# Tuning a minibinder on a methionine-rich surface

The binder covers a patch of methionines on the target, edged by tyrosines and acidic side chains. The target is a large polyvalent protein-associated domain-containing protein from Eubacteriales, possibly just one domain of it. All structures and binding outcomes here are computational predictions, not experimental measurements.

Target: MNEKSTYYLIREHLVGKKEDERFYLFQNGEWITDTENVIMDHLMGYDPTEPPGSPYAMYNMSIMDEIEDISYDEAMKIIGEQK

Starting binder, 94 residues: SLFEEHRKEFKKELEEFVETLDEEQKKRAENLLANPTIKSKFLDPVAFFKLLKKSGKLTEEDAERFIKMVKNVAKAYGLGQEFIDFVAGFVLNN

Structure prediction before any mutation:
């Protein structure tokens, strides 16, 4: 039995999802693999511009605040508006 | 280094803890552990918070940020309060 997808909204415009244990971003009308870990970095507040070991590289609240869970219906509505 | 020691300690304790979970929760935790970026995106951050705690540099605000991070990761993998309590406790309960 396949698990249902979880959908995300990043910075009020970038739609993402977790499906079949992989993260994807919706870009240019397509679901692309999130190879830069944009979703995971937002979930844990990771700022890749900070030096390794910096107290601000991980748990950055403003980065975690940029991502929210959304429903399938919300995701499809946003994706439809961006075509 | 102390950071690397904390990371190895956390990974070992996490793997042992995962074996105590019910079947569904264990599978979800194994999905998290199988993520190819688990070291940099989860193990290293937890070890870093532990280092801050042990050195007396983890503020109450930092602890709140850490808890939010743990809850976000748990939610993404469908992991429950037992997992959250374990990870938070590894850092905050010394």
């Amino acid at each position: 039995m396949n698990e249902k997808s979880t959908y995300y909204l990043i910075r009020e415009h970038l739609v993402g999802k977790k499906e079949d244990e992989r993260f994807y971003l919706f870009q240019n009308g397509e679901w692309i693999t999130d190879t830069e870990n944009v979703i995971m970095d937002h979930l844990m507040g990771y700022d890749p511009t900070e030096p390794p070991g910096s107290p601000y590289a991980m748990y950055n609240m403003s980065i975690m605040d940029e991502i929210e869970d959304i429903s399938y219906d919300e995701a499809m509505k946003i994706i439809g508006e961006q075509k | 280094s102390l950071f690397e020691e904390h990371r190895k300690e956390f990974k070992k304790e996490l793997e042992e803890f995962v074996e105590t979970l019910d079947e569904e929760q264990k599978k979800r935790a194994e999905n998290l552990l199988a993520n190819p970026t688990i070291k940099s995106k989860f193990l290293d951050p937890v070890a870093f918070f532990k280092l801050l705690k042990k050195s007396g540099k983890l503020t109450e605000e930092d602890a709140e940020r850490f808890i939010k991070m743990v809850k976000n990761v748990a939610k993404a993998y469908g992991l429950g309060q037992e997992f959250i309590d374990f990870v938070a406790g590894f850092v905050l309960n010394n």

Each mutant is built on the current lead, the best design so far, and compared with it. All changes are to the binder.

## The central patch

Problem: Binder loop residue N35 grazes target F23, P45 in helix 3 lies against target M44 and M58, and M69 in helix 4 meets target M44. What do N35V, P45D and M69R do?

Solution: The mutant ranks lower, with no reliable placement on the target. An acid at binder position 45 or a charge at 69 may sit poorly against the methionines.

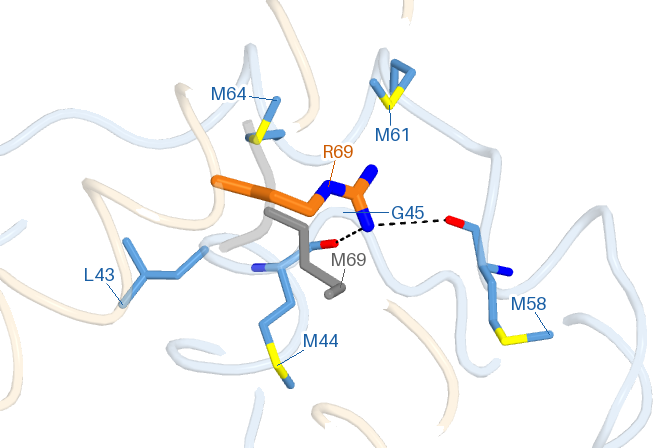
M69R near target M44, M58 and M61, with old side chains gray, new ones orange and target residues blue. The close-ups each come from a single predicted structure, whose polar contacts are dashed; only those that persist from model to model count as bonds in the text.

Problem: Near P45, binder F48 covers target P55, M58 and Y59, while Y77 leans on target K18. How do P45K, F48M and Y77F fare?

Solution: The modelled interaction gets much stronger, making this the current lead. Binder K45 hydrogen-bonds to the backbone of target G45, A57 and M58, M48 rests on target M58, and F77 settles against target F23 and M40. Lysine can reach backbone oxygens and phenylalanine suits oily neighbors, though the credit cannot be divided.

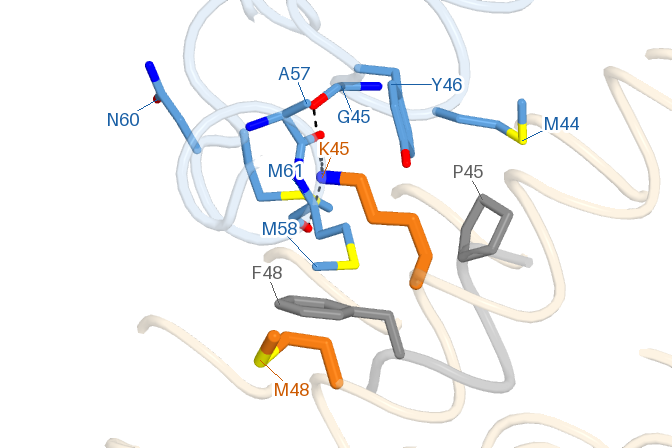
P45K and F48M beside target G45, Y46, A57 and M58.

## Helix 4 beside target L43

Problem: Binder N72 hydrogen-bonds to the backbone of target L43, and V73 touches target M44. What follows from N72I and V73I?

Solution: The ranking hardly moves, and the lead stays. Binder I72 loses the hydrogen bond but contacts target Y8, L43 and D69, while I73 keeps target M44. Broader packing may offset the loss.

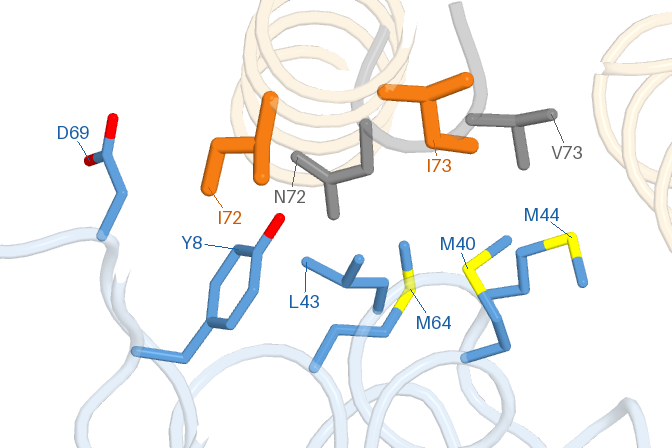
N72I and V73I near target Y8, L43, M44 and D69.

Problem: What about N72V and V73M, at those same contacts with target L43 and M44?

Solution: The calculation strongly disfavors them. Binder V72 touches only target L43, and M73 extends to target M40. Valine may be too small to repay the lost bond, or methionine may crowd the interface.

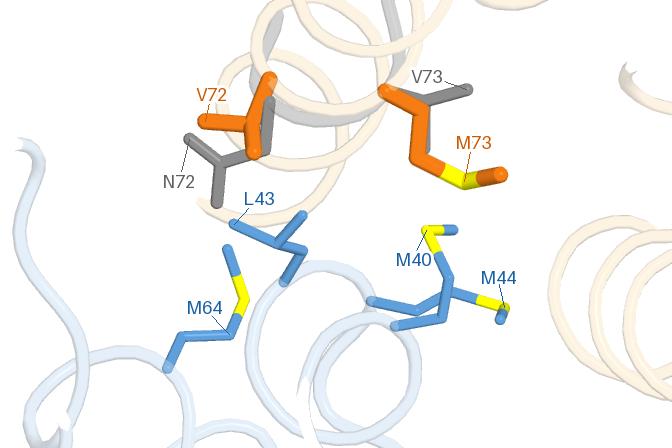
N72V and V73M against target M40, L43 and M44.

## Helix 3 and the acidic rim

Problem: Binder K41 forms a salt bridge with target D41 and touches target M44 and Y46. Binder K68 rests on target M64. How do K41R and K68E compare?

Solution: This mutant scores above the current lead and replaces it. Binder R41 keeps the bridge and lies against target D41 and Y46, while E68 sits near the like charge of target D65. Arginine's broad, flat tip is the more plausible benefit, though neither change is tested alone.

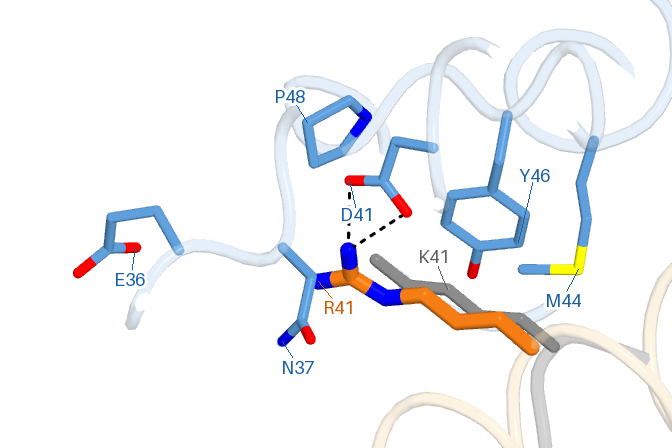
K41R beside target D41, M44 and Y46.

Problem: Binder K45 bonds to the target backbone, L52 touches target Y59, and F77 covers target F23 and M40. What happens with K45L, L52S and F77Q?

Solution: The mutant ranks far lower and docks differently. Binder L45 now meets target F23, M40 and M44, S52 meets target E21, and Q77 meets target M58. Losing polar and oily anchors together probably unseats it.

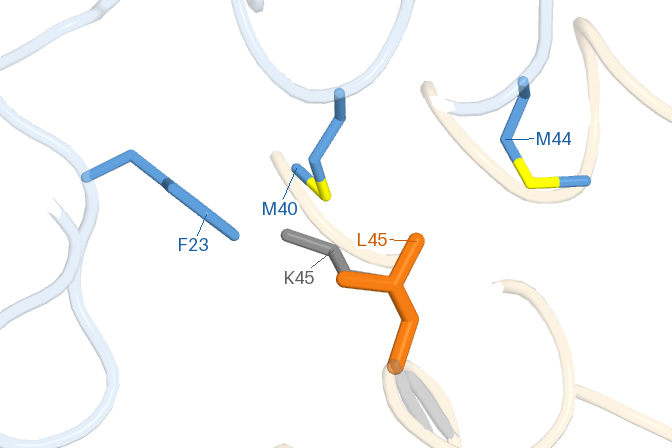
K45L near target F23, M40 and M44, with the old binder overlaid on the new pose.

Problem: Binder T37 touches target N37, R41 pairs with target D41, and R65 pairs with target D65 while bonding to target M61's backbone. Where do T37V, R41K and R65T land?

Solution: They score well below the current lead. Binder K41 retains its salt bridge, but V37 only brushes target N37 and T65 loses both polar links. Threonine probably lacks the reach, as well as the charge.

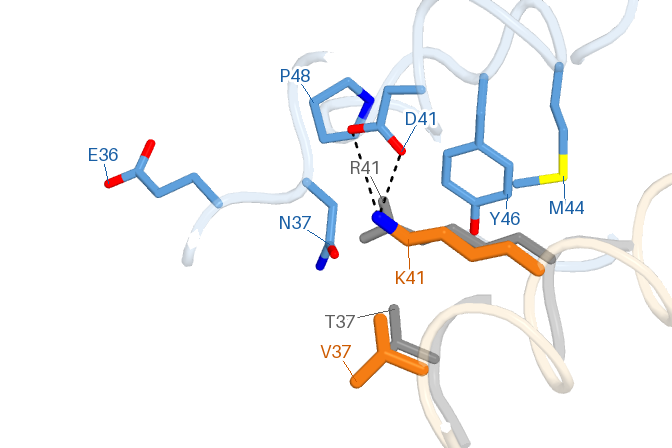
R41K and T37V near target N37, D41 and Y46.

Problem: Binder N35 skims target N37, and F49 sits on target M61. What is the effect of N35D and F49K?

Solution: The modelled interaction gets weaker. Binder D35 remains peripheral, while K49 keeps target M61 and gains a hydrogen bond to target Y59's backbone. That bond may not repay the loss of a nonpolar ring.

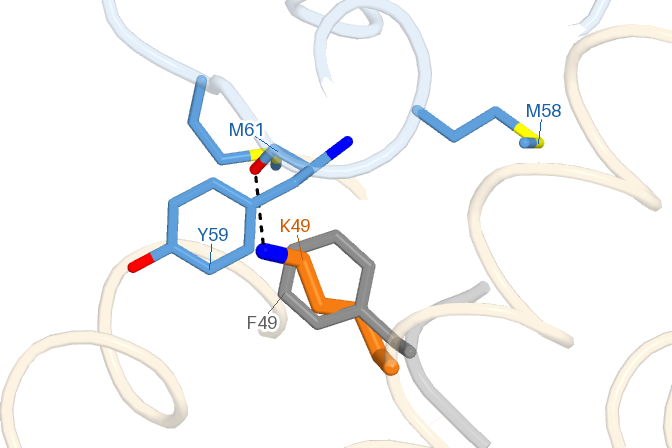
F49K beside target M58, Y59 and M61.

## Across helices 3 and 4

Problem: Binder R41 bridges to target D41, M69 nestles among target M44, M61 and M64, and A76 bonds through its backbone to target K18. How do R41Y, M69E and A76Y perform?

Solution: They are computed to be highly unfavorable, and no dependable pose emerges. As with M69R, a charge among methionines is a possible cause.

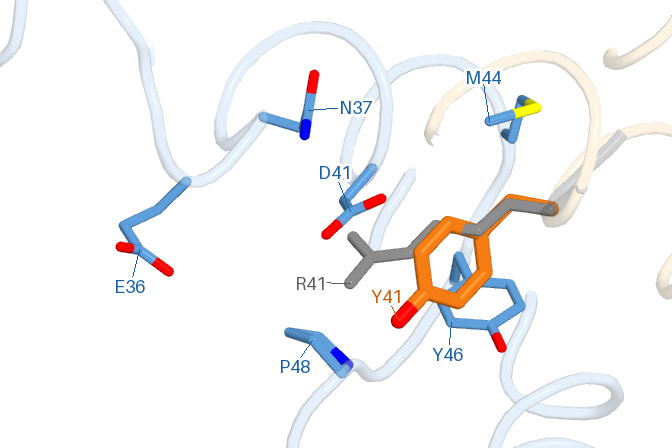
R41Y near target D41 and Y46, with the mutant overlaid on the earlier pose.

Problem: Binder N35 lies at the fringe by target N37, and N72 bonds to target L43. What do N35L and N72F bring?

Solution: The mutant falls far down the ranking. Binder L35 finds no lasting partner, and F72 trades the hydrogen bond for contact with target M64. Since isoleucine is tolerated there, the ring's shape may be at fault.

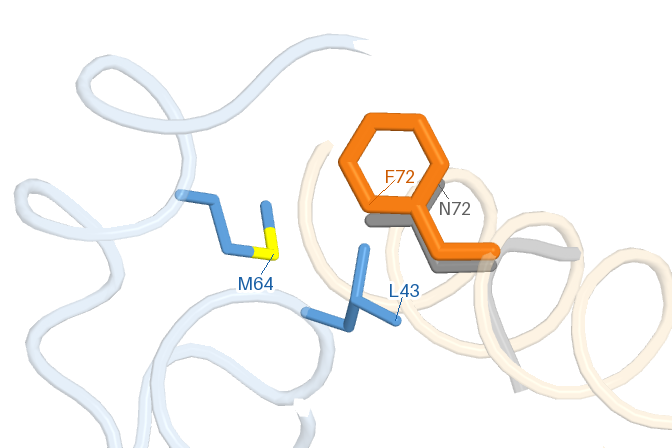
N72F against target L43 and M64.

Problem: Binder R41 pairs with target D41, and K45 bonds to the backbone of target M44, G45 and M58. What comes of R41Y and K45F?

Solution: Predicted binding weakens sharply. Both rings lie against target M44 and Y46, but the salt bridge and backbone bonds disappear. Packing apparently cannot replace them.

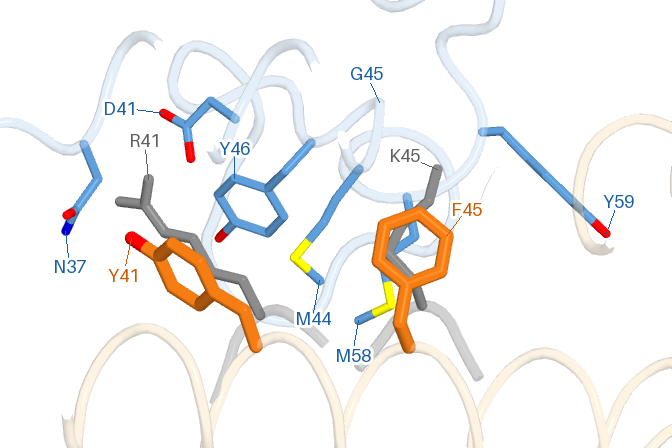
R41Y and K45F near target D41, M44, G45 and Y46.

Problem: Binder R41 and R65 pair with target D41 and D65, and A76 bonds to target K18. How does the calculation treat R41W, R65V and A76E?

Solution: It heavily disfavors them and finds no convincing pose. Removing both arginines may cost too much, though no contacts are available to confirm this.

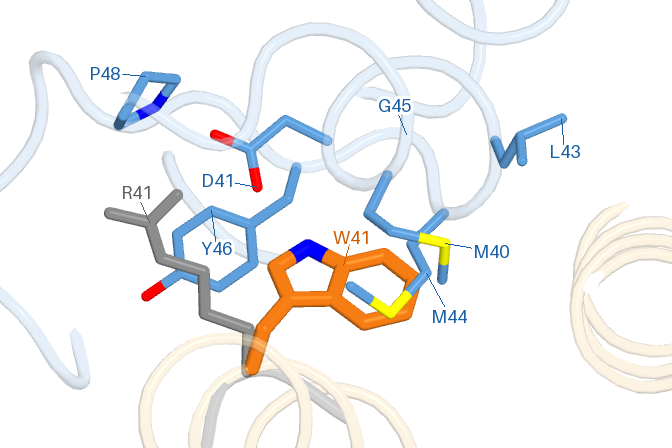
R41W near target D41, M44 and Y46, with the mutant overlaid on the earlier pose.

Problem: What if those arginines, facing target D41 and D65, undergo R41E and R65Q?

Solution: The mutant scores below the current lead. Binder E41 faces the like charge of target D41, and Q65 merely touches target M61. The lost salt bridges likely contribute.

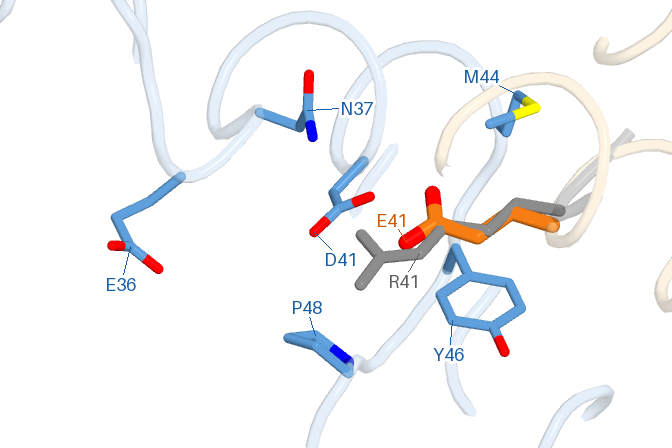
R41E beside target D41, M44 and Y46.

Problem: With binder R41 at target D41 and F49 on target M61, how do R41Q and F49Y rank?

Solution: They rank much lower. Binder Y49 adds a hydrogen bond to target Y59's backbone, while Q41 loses the salt bridge. The contacts do not explain why this drop exceeds that of the mutant carrying R41E.

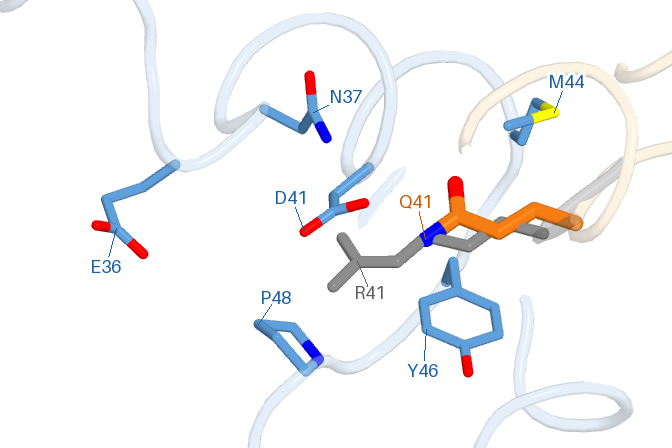
R41Q beside target D41, M44 and Y46.

Problem: Binder K45 bonds to the target backbone, and F66 just reaches target M61. What do K45Q and F66Y do?

Solution: The two designs come out about level, so the lead stays. Binder Q45 still bonds to target M44 and G45, and Y66 has no consistent contact. Donating hydrogen bonds seems to matter more than charge at binder position 45.

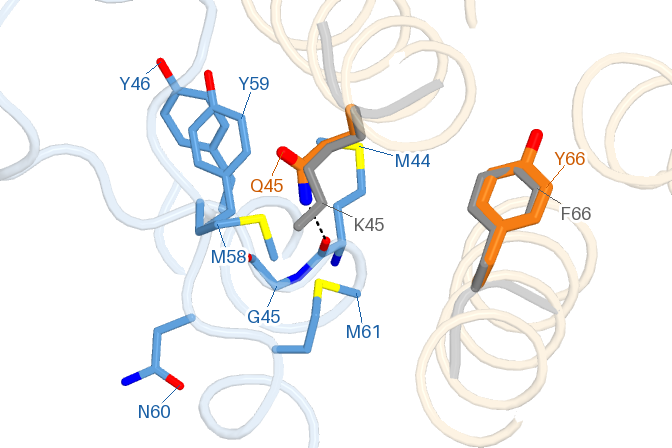
K45Q and F66Y near target M44, G45, Y46 and M61.

Problem: Binder R41 and K75 pair with target D41 and D69, and E68 touches target M64. What results from R41L, E68Y and K75A?

Solution: The modelled interaction becomes far weaker. Binder L41 lies on target M44 and Y46, and Y68 keeps target M64, but both salt bridges vanish, which probably outweighs relieving the repulsion near target D65.

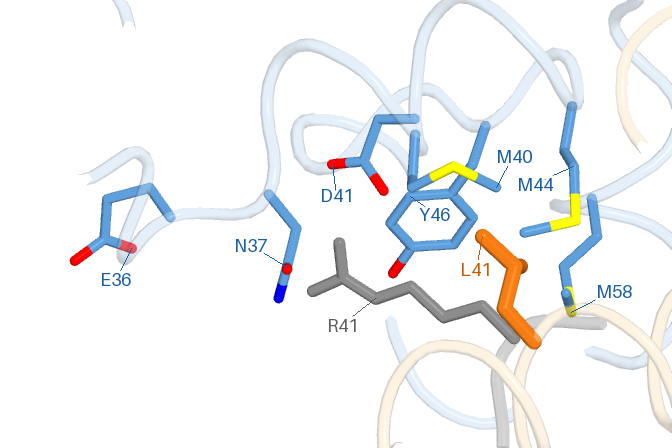
R41L beside target D41, M44 and Y46.

## The whole interface

The best design carries K41R, P45K, F48M, K68E and Y77F. It ranks far above the start, with a confidently predicted interface.

Final binder: SLFEEHRKEFKKELEEFVETLDEEQKKRAENLLANPTIKSRFLDKVAMFKLLKKSGKLTEEDAERFIEMVKNVAKAFGLGQEFIDFVAGFVLNN

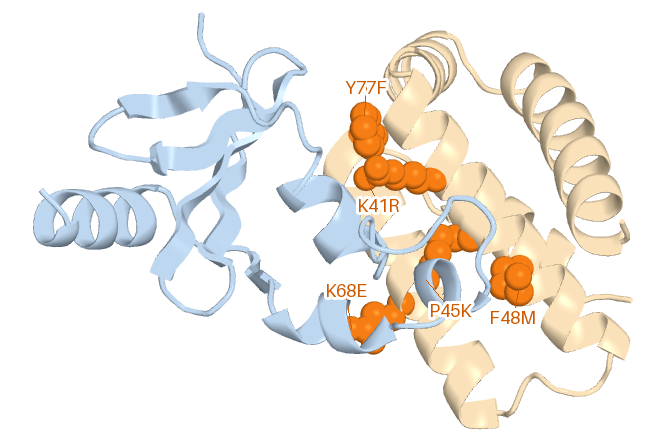
The final complex, with the target pale blue, the binder pale orange and changed side chains as orange spheres.

The predictions favor a nonpolar center ringed by polar anchors, although changes always come in groups, so individual preferences are inferred. At the center, they favor binder M48, F49, M69, V73 and F77 against the target's methionines. Binder position 45 suits a long hydrogen-bond donor, lysine or glutamine, that reaches the backbone around target G45. Position 72 accepts asparagine, or isoleucine alongside I73.

At the rim, the predictions favor binder R41, R65 and K75 opposite target D41, D65 and D69. They argue against replacing those arginines, putting a charge at binder position 69, making position 45 oily or acidic, and placing bulky rings at 72 or 76.